# Shaping a helical minibinder against a plant O-methyltransferase domain protein

Target: MKDAVLEGGIPFNRAYGMNSFDYHGKDLRFNKIFNDSLANHSTITMKKMLDTYEGFQGLNSLVDVGGGTGASLNMIISKYPTIKGINFDLPHVIQNSPSYPGIEHIGGDMFVSVPKADAIFIKWVCHDWSDDHCVEFLKNCYASIPDHGKVIVCEYNLPIVPGTGHAWTVFQVDMIMLANNYGKERTEEEFETLAKRAGFQGFRVACFAYDTAVMEFLKKN

Starting binder: SERREVLRALRRERRRFLEARDDDDDDATIRAKQRLVHIMPRIYKRFGDDPEVRDTIEEILEVLSQ

Backbone model:
């Protein structure tokens, strides 16, 4: 078993609002199972997204903001090998990331600046942050794409009517977490509001990967 | 209590996952798994010191790894 996995480096801990499980000696099996489940969930979502979403076609470059170790971006670049991929996360997150063909790992802070690219991909980051924080880093994303560029945001969309369907469980947990400052889930209309506050002129839901919406924030019409 | 509500949510989604899997409904199975994986990290962050919550999450993770 590779030591990096056992040392609790979770590639998606920011995207899921959690660090690795820390329990001395006894948590190694638990941490591995949990990290494997997070990675499996991301893989399943990305496979479905790549089957249904065509918006990566024709891009010359793509930044994954909050991309962790680069596994999601690697799936995109593997399908679209002419895209130059940039995996962007905090320096300590990318320091132990695997090398992937066609992907550059860049350490930084999305609240300071975001690398330039034709498009920016953001999966399960917004739900960790308040509206004001989301607008702050989305403005940096806006500044980092050309006029014809877009930001691709993947998140659950909360239902408008409480208690409907299987998404109700996500809503109940979000209500508990919001009261304790652990981020926020949002409706489609709330995501559109974030996009408008950040300066984007267009907003659309392009498709769904199961219950995860793939939304495009368009810089210019 | 909030603790009791998160346990109910975990157990409800575990049941939905198992029922979908037993019915061979792949789409429903994946959606239930995704809801569980989506809520568990946030529940663990808040309630990870609670033995019943930790045990419930561990049971779910074992089922999902099968």
């Amino acid at each position: 078993m590779k030591d990096a996995v056992l040392e609790g480096g979770i590639p998606f801990n920011r995207a899921y609002g959690m660090n690795s499980f820390d329990y001395h000696g006894k948590d190694l099996r638990f941490n591995k199972i949990f990290n494997d489940s997070l990675a499996n969930h991301s893989t399943i979502t990305m496979k479905k997204m790549l089957d249904t979403y065509e918006g990566f076609q024709g891009l010359n470059s793509l930044v994954d903001v909050g991309g962790g170790t680069g596994a999601s971006l690697n799936m995109i670049i593997s399908k679209y090998p002419t895209i130059k991929g940039i995996n962007f996360d905090l320096p300590h997150v990318i320091q132990n990331s695997p090398s992937y063909p066609g992907i550059e790992h860049i350490g930084g802070d999305m609240f300071v600046s975001v690398p330039k690219a034709d498009a920016i991909f953001i999966k399960w980051v917004c739900h960790d942050w308040s509206d004001d924080h989301c607008v702050e880093f989305l403005k940096n994303c806006y500044a980092s794409i050309p006029d014809h560029g877009k930001v691709i945001v993947c998140e659950y969309n909360l239902p408008i009517v409480p208690g409907t369907g299987h998404a109700w469980t996500v809503f109940q947990v979000d209500m508990i977490m919001l009261a304790n400052n652990y981020g926020k889930e949002r409706t489609e209309e709330e995501f559109e509001t974030l996009a408008k506050r950040a300066g984007f002129q267009g907003f659309r839901v392009a498709c769904f990967a199961y219950d995860t919406a793939v939304m495009e924030f368009l810089k210019k019409n | 209590s909030e603790r009791r509500e998160v346990l109910r949510a975990l157990r409800r989604e575990r049941r939905r996952f198992l029922e979908a899997r037993d019915d061979d409904d792949d789409d429903a199975t994946i959606r239930a798994k995704q809801r569980l994986v989506h809520i568990m990290p946030r529940i663990y962050k808040r309630f990870g010191d609670d033995p019943e919550v930790r045990d419930t999450i561990e049971e779910i993770l074992e089922v999902l790894s099968q």

The target is an O-methyltransferase domain-containing protein from flowering plants (Mesangiospermae), possibly a single domain of it. The site includes the target's helical stretch from F30 to T45, a cluster of H127, Y156 and E185, residues around V170 to M177, and the loop carrying Y210 and D211. The 66-residue binder lays helix 2 across this surface, flanked by helices 1 and 3.

All structures and binding effects here are computed predictions, not experimental measurements. Each design is made from the best one so far, called the parent, and compared with it.

## The flanks of the interface

If you make Y44F and L61M in this binder, predicted binding stays put. Binder F44 keeps the tyrosine's contact with target F21, M61 keeps the leucine's with target F30 and F34, and both also reach target Y23. The extra nonpolar contact brings no clear benefit, so the parent stays.

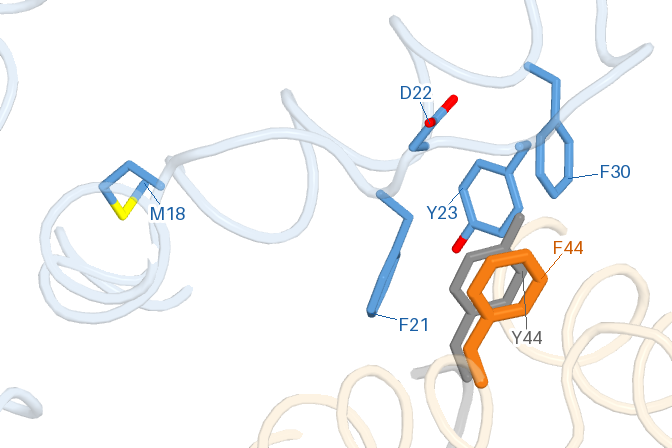
Y44F near target F21, Y23 and F30, with the old side chain gray, the new one orange and target residues blue. In every panel, a dashed line is a polar contact in that particular model; the text follows the consensus of the predictions, so the two can differ.

Against the target, the E13Q and E58T form is predicted to perform on a par with the parent. The binder shifts, and its position 13 trades a hydrogen bond to target T169 for one to D174. On helix 3, the shorter T58 only grazes target F30, where glutamate rested. Gains and losses may cancel, and neither mutation is kept.

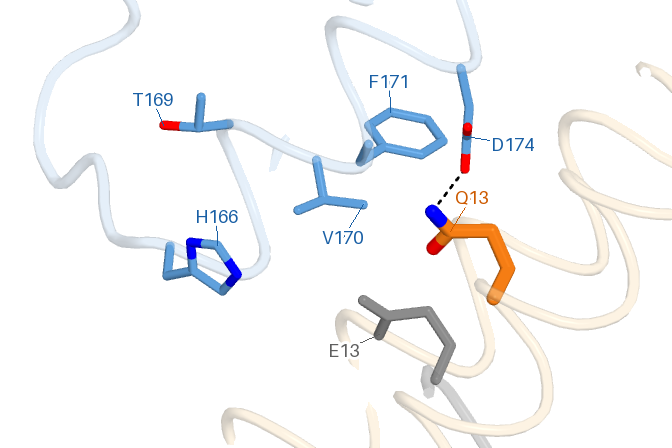
E13Q beside target T169, F171 and D174.

The short version for K45E: likely no change in computed binding. Binder K45, on helix 2, has no lasting partner, and glutamate merely brushes target N181. The charge probably matters little at this edge, and the parent stands.

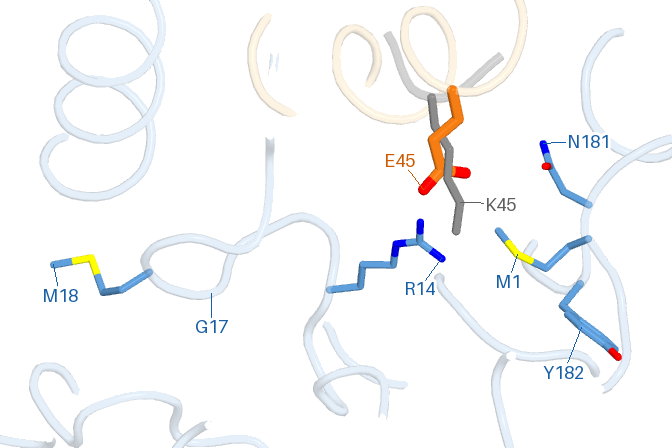
K45E near target M18, N181 and Y182.

## The central face of helix 2

Should I30E and Q34R be adopted, the target is expected to be held more weakly. In the parent, binder I30 sits against target I44 and Y210, while Q34 lies on target H41 and hydrogen-bonds to T45. The mutant cannot be placed reliably. Charged groups may suit this partly nonpolar patch poorly, but the two effects cannot be separated. Both mutations are dropped.

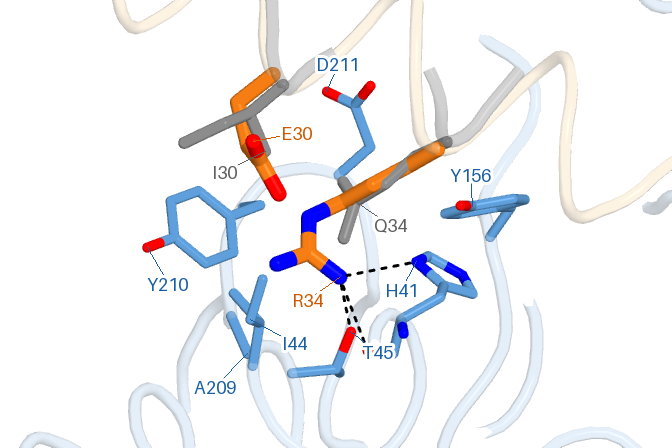
I30E and Q34R among target H41, I44, T45 and Y210.

Now, when it comes to D27W and R42I, modelled binding gets worse. Binder D27 hardly reaches target Y210, whereas R42 forms salt bridges with target D174 and E185. The mutant has no dependable bound structure, so the cost could come from the lost bridges, the bulky tryptophan or both. The parent stays.

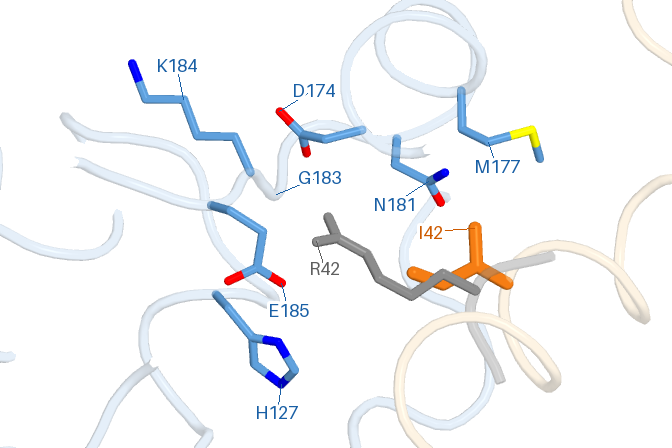
R42I near target D174, M177 and E185.

If you make Q34L and H38N, predicted binding goes up sharply. Binder L34 gives up the hydrogen bond to target T45, keeps H41 and adds I44 and Y210, plausible partners for a leucine. Binder N38 loses the histidine's contacts with target H127 and E185, keeps Y156 and meets V170. Elsewhere, binder R35 and Y44 gain hydrogen bonds. Neither mutation can take the credit alone, and the pair makes the new parent.

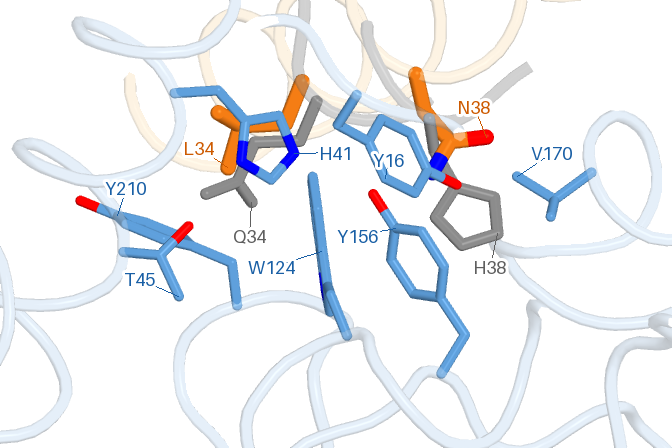
Q34L and H38N among target H41, T45, Y156, V170 and Y210.

Against the target, the V37E and L61D form is predicted to outperform the parent. Binder V37 lay against target S37, L38 and H41. Glutamate leaves L38 but hydrogen-bonds to target N40 and the backbone of H41, which may suit these polar surroundings. On helix 3, D61 keeps target I33 and loses F30. Their separate contributions are unknown, and both are carried forward.

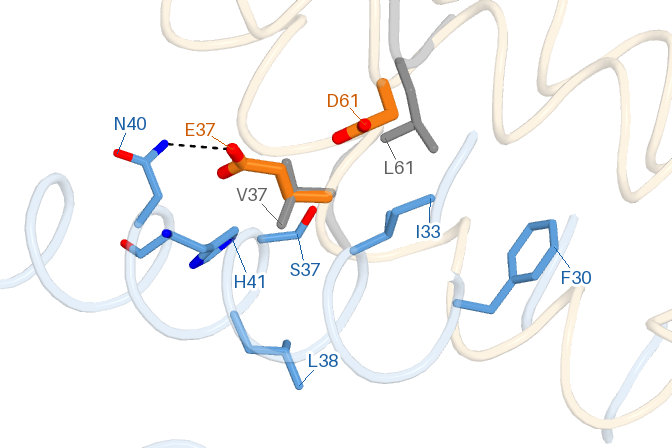
V37E and L61D along target F30, I33, S37, N40 and H41.

The short version for R12N and E37P: likely worse binding, by prediction. Binder N12 loses the arginine's hydrogen bonds to target T169 and Q172, and P37 loses those to target N40 and H41. The binder shifts, and helix 1 lets go of target I176. Proline may also strain helix 2, though either mutation could be responsible. Neither is kept.

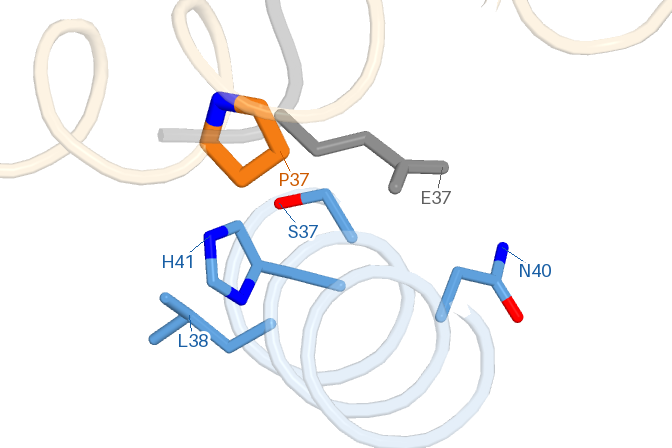
E37P beside target S37, L38, N40 and H41.

Should R42L be adopted, the target is expected to be held about equally tightly. Arginine's salt bridges to target D174 and E185 and its hydrogen bond to H127 vanish, and leucine only skims target Y182. The binder moves, however, and its R12 pairs with target D174, perhaps compensating. The parent stays, but lost bridges alone now seem a poor explanation for the D27W and R42I result.

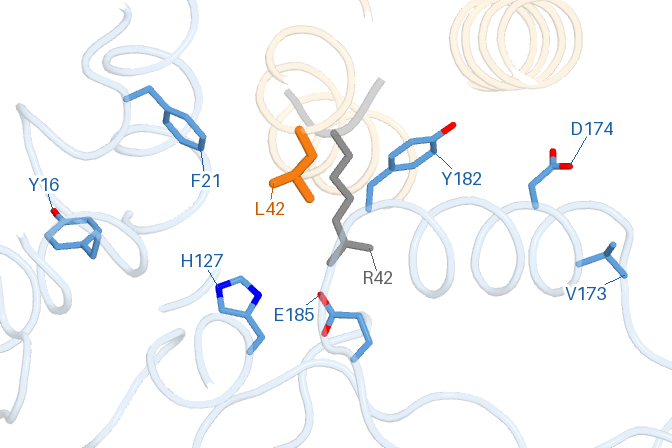
R42L near target H127, D174, Y182 and E185.

## Around the target's Y210 loop

Now, when it comes to R31L and I43L, predicted binding gets much worse. Binder R31 lies against target Y210, hydrogen-bonds to its backbone and forms a salt bridge with D211. Binder I43 touches target V173. No reliable placement emerges for the mutant. Leucine cannot make the arginine's polar bonds, a plausible cause, although I43L may contribute. Both are discarded.

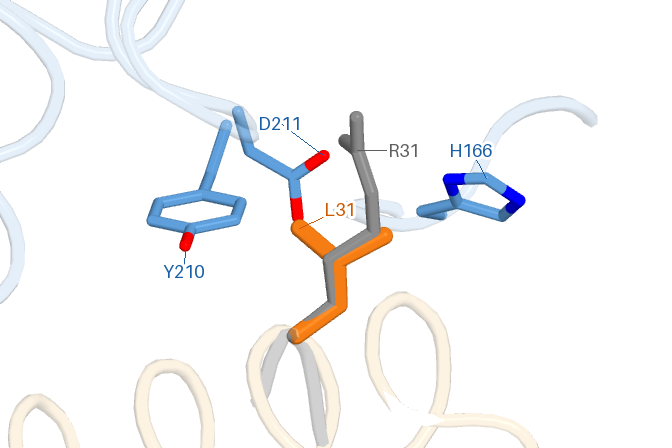
R31L, overlaid on the parent's pose, near target H166, Y210 and D211.

If you make I30W, computed binding goes down steeply. Tryptophan keeps the isoleucine's contact with target Y210 and adds I44, while binder R16 loses a hydrogen bond to target T169. These contacts do not explain so large a drop, though the ring may fit awkwardly. The parent keeps I30.

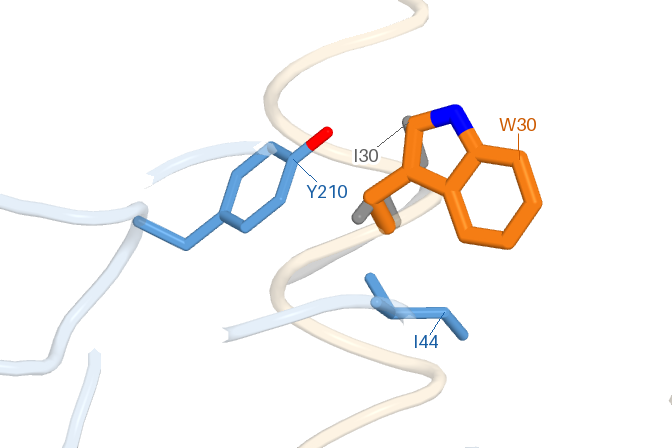
I30W beside target I44 and Y210.

Against the target, the I30Y and R46D form is predicted to perform far worse than the parent. Like tryptophan, binder Y30 touches target I44 and Y210. Binder D46 loses the arginine's hold on target M177 and the I176 backbone, and helix 1 sheds contacts as the binder shifts. The echo of I30W suggests that position 30 tolerates large rings poorly, but R46D may share the blame. Neither is kept.

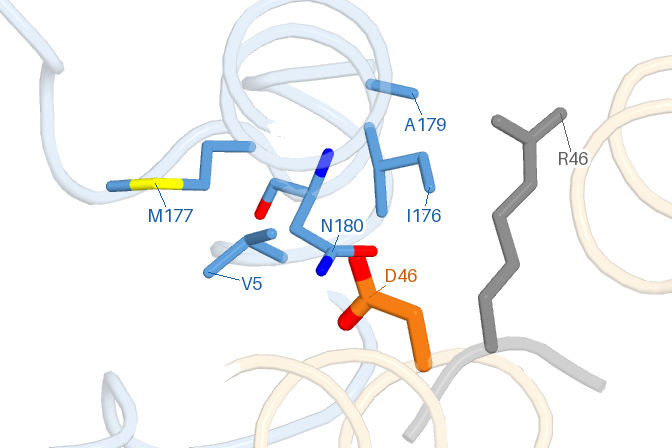
R46D near target I176, M177 and N180.

The short version for R31Y: much weaker binding is predicted. Its bound arrangement is uncertain, but tyrosine lacks the charge that paired binder R31 with target D211. This single mutation supports the inference that the arginine anchors the binder to the Y210 loop. R31 stays.

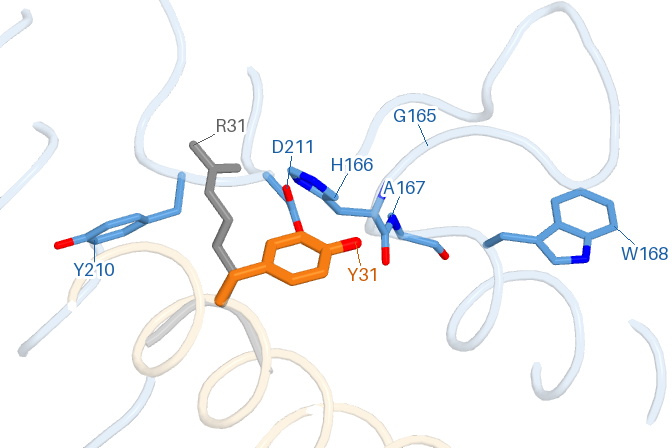
R31Y, overlaid on the parent's pose, near target H166, Y210 and D211.

Should L34H and P41A be adopted, the modelled hold on the target weakens. Binder H34 hydrogen-bonds to target H41 and still meets I44, but loses the leucine's contact with Y210. Binder A41 touches target F34 as proline did, and E37 trades its bond to target N40 for one to S37. Poorer nonpolar packing at position 34 may matter, though P41A is not cleared. The parent stands.

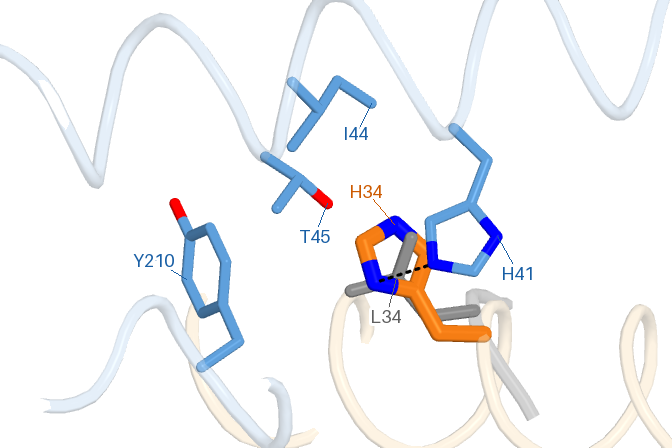
L34H among target H41, I44, T45 and Y210.

## Around target Y182 and E185

Now, when it comes to K45D, predicted binding stays where it was. Binder position 45 swaps target Y23 for Y182, and some contacts elsewhere lapse. As with K45E, reversing the charge appears to matter little, and the mutation is not kept.

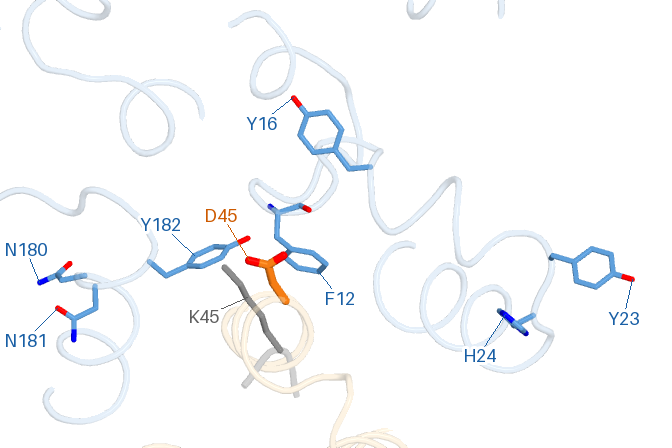
K45D near target Y23, N181 and Y182.

If you make N38Y, predicted binding goes up. In the parent, binder N38 touches only target Y156. Tyrosine also reaches target W124, H127, M175 and E185, and hydrogen-bonds to H127 and E185. Its ring probably fills this largely aromatic pocket while its hydroxyl satisfies the polar groups. The mutation is kept.

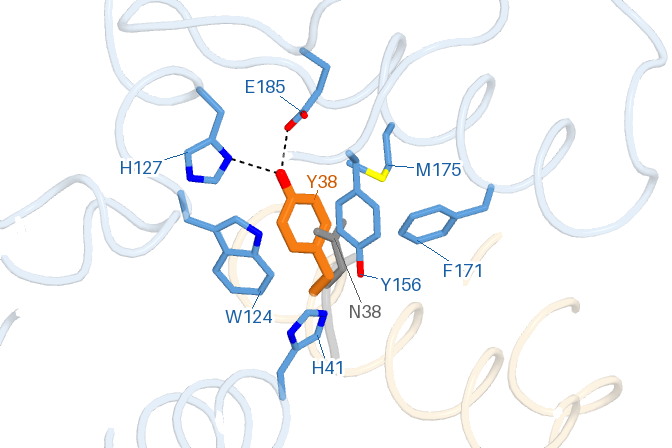
N38Y among target W124, H127, Y156, M175 and E185.

## The whole interface

The best design carries Q34L, V37E, H38Y (by way of asparagine) and L61D. It is predicted to bind far better than the starting binder, and its interface is modelled with confidence.

Final binder: SERREVLRALRRERRRFLEARDDDDDDATIRAKLRLEYIMPRIYKRFGDDPEVRDTIEEIDEVLSQ

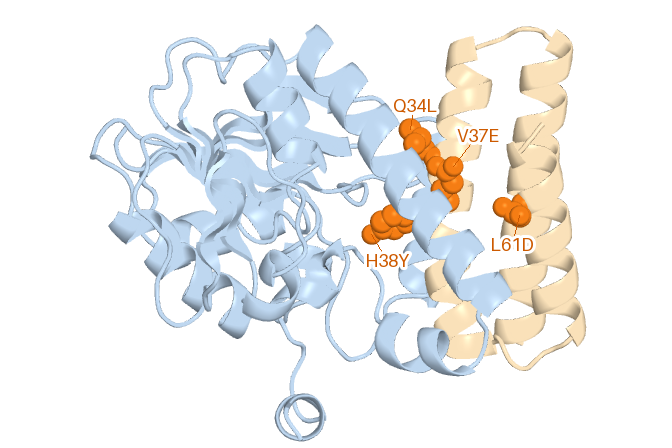
The final complex, with the target pale blue, the binder pale orange and side chains that differ from the start as orange spheres.

The predictions favor an interface carried by helix 2. Single mutations give the clearest guidance: isoleucine at binder position 30 against target Y210, arginine at 31 for target Y210 and D211, and tyrosine at 38 in the pocket around target H127, Y156 and E185. Paired mutations suggest a nonpolar leucine at 34, beside target I44 and Y210, and a hydrogen-bonding glutamate at 37, beside target N40 and H41.

Binder position 45 tolerates either charge, and 42 accepts leucine. The predictions argue against large aromatic rings at 30 and against replacing binder R31. Less certainly, they also disfavor glutamate at 30, arginine or histidine at 34, and proline at 37.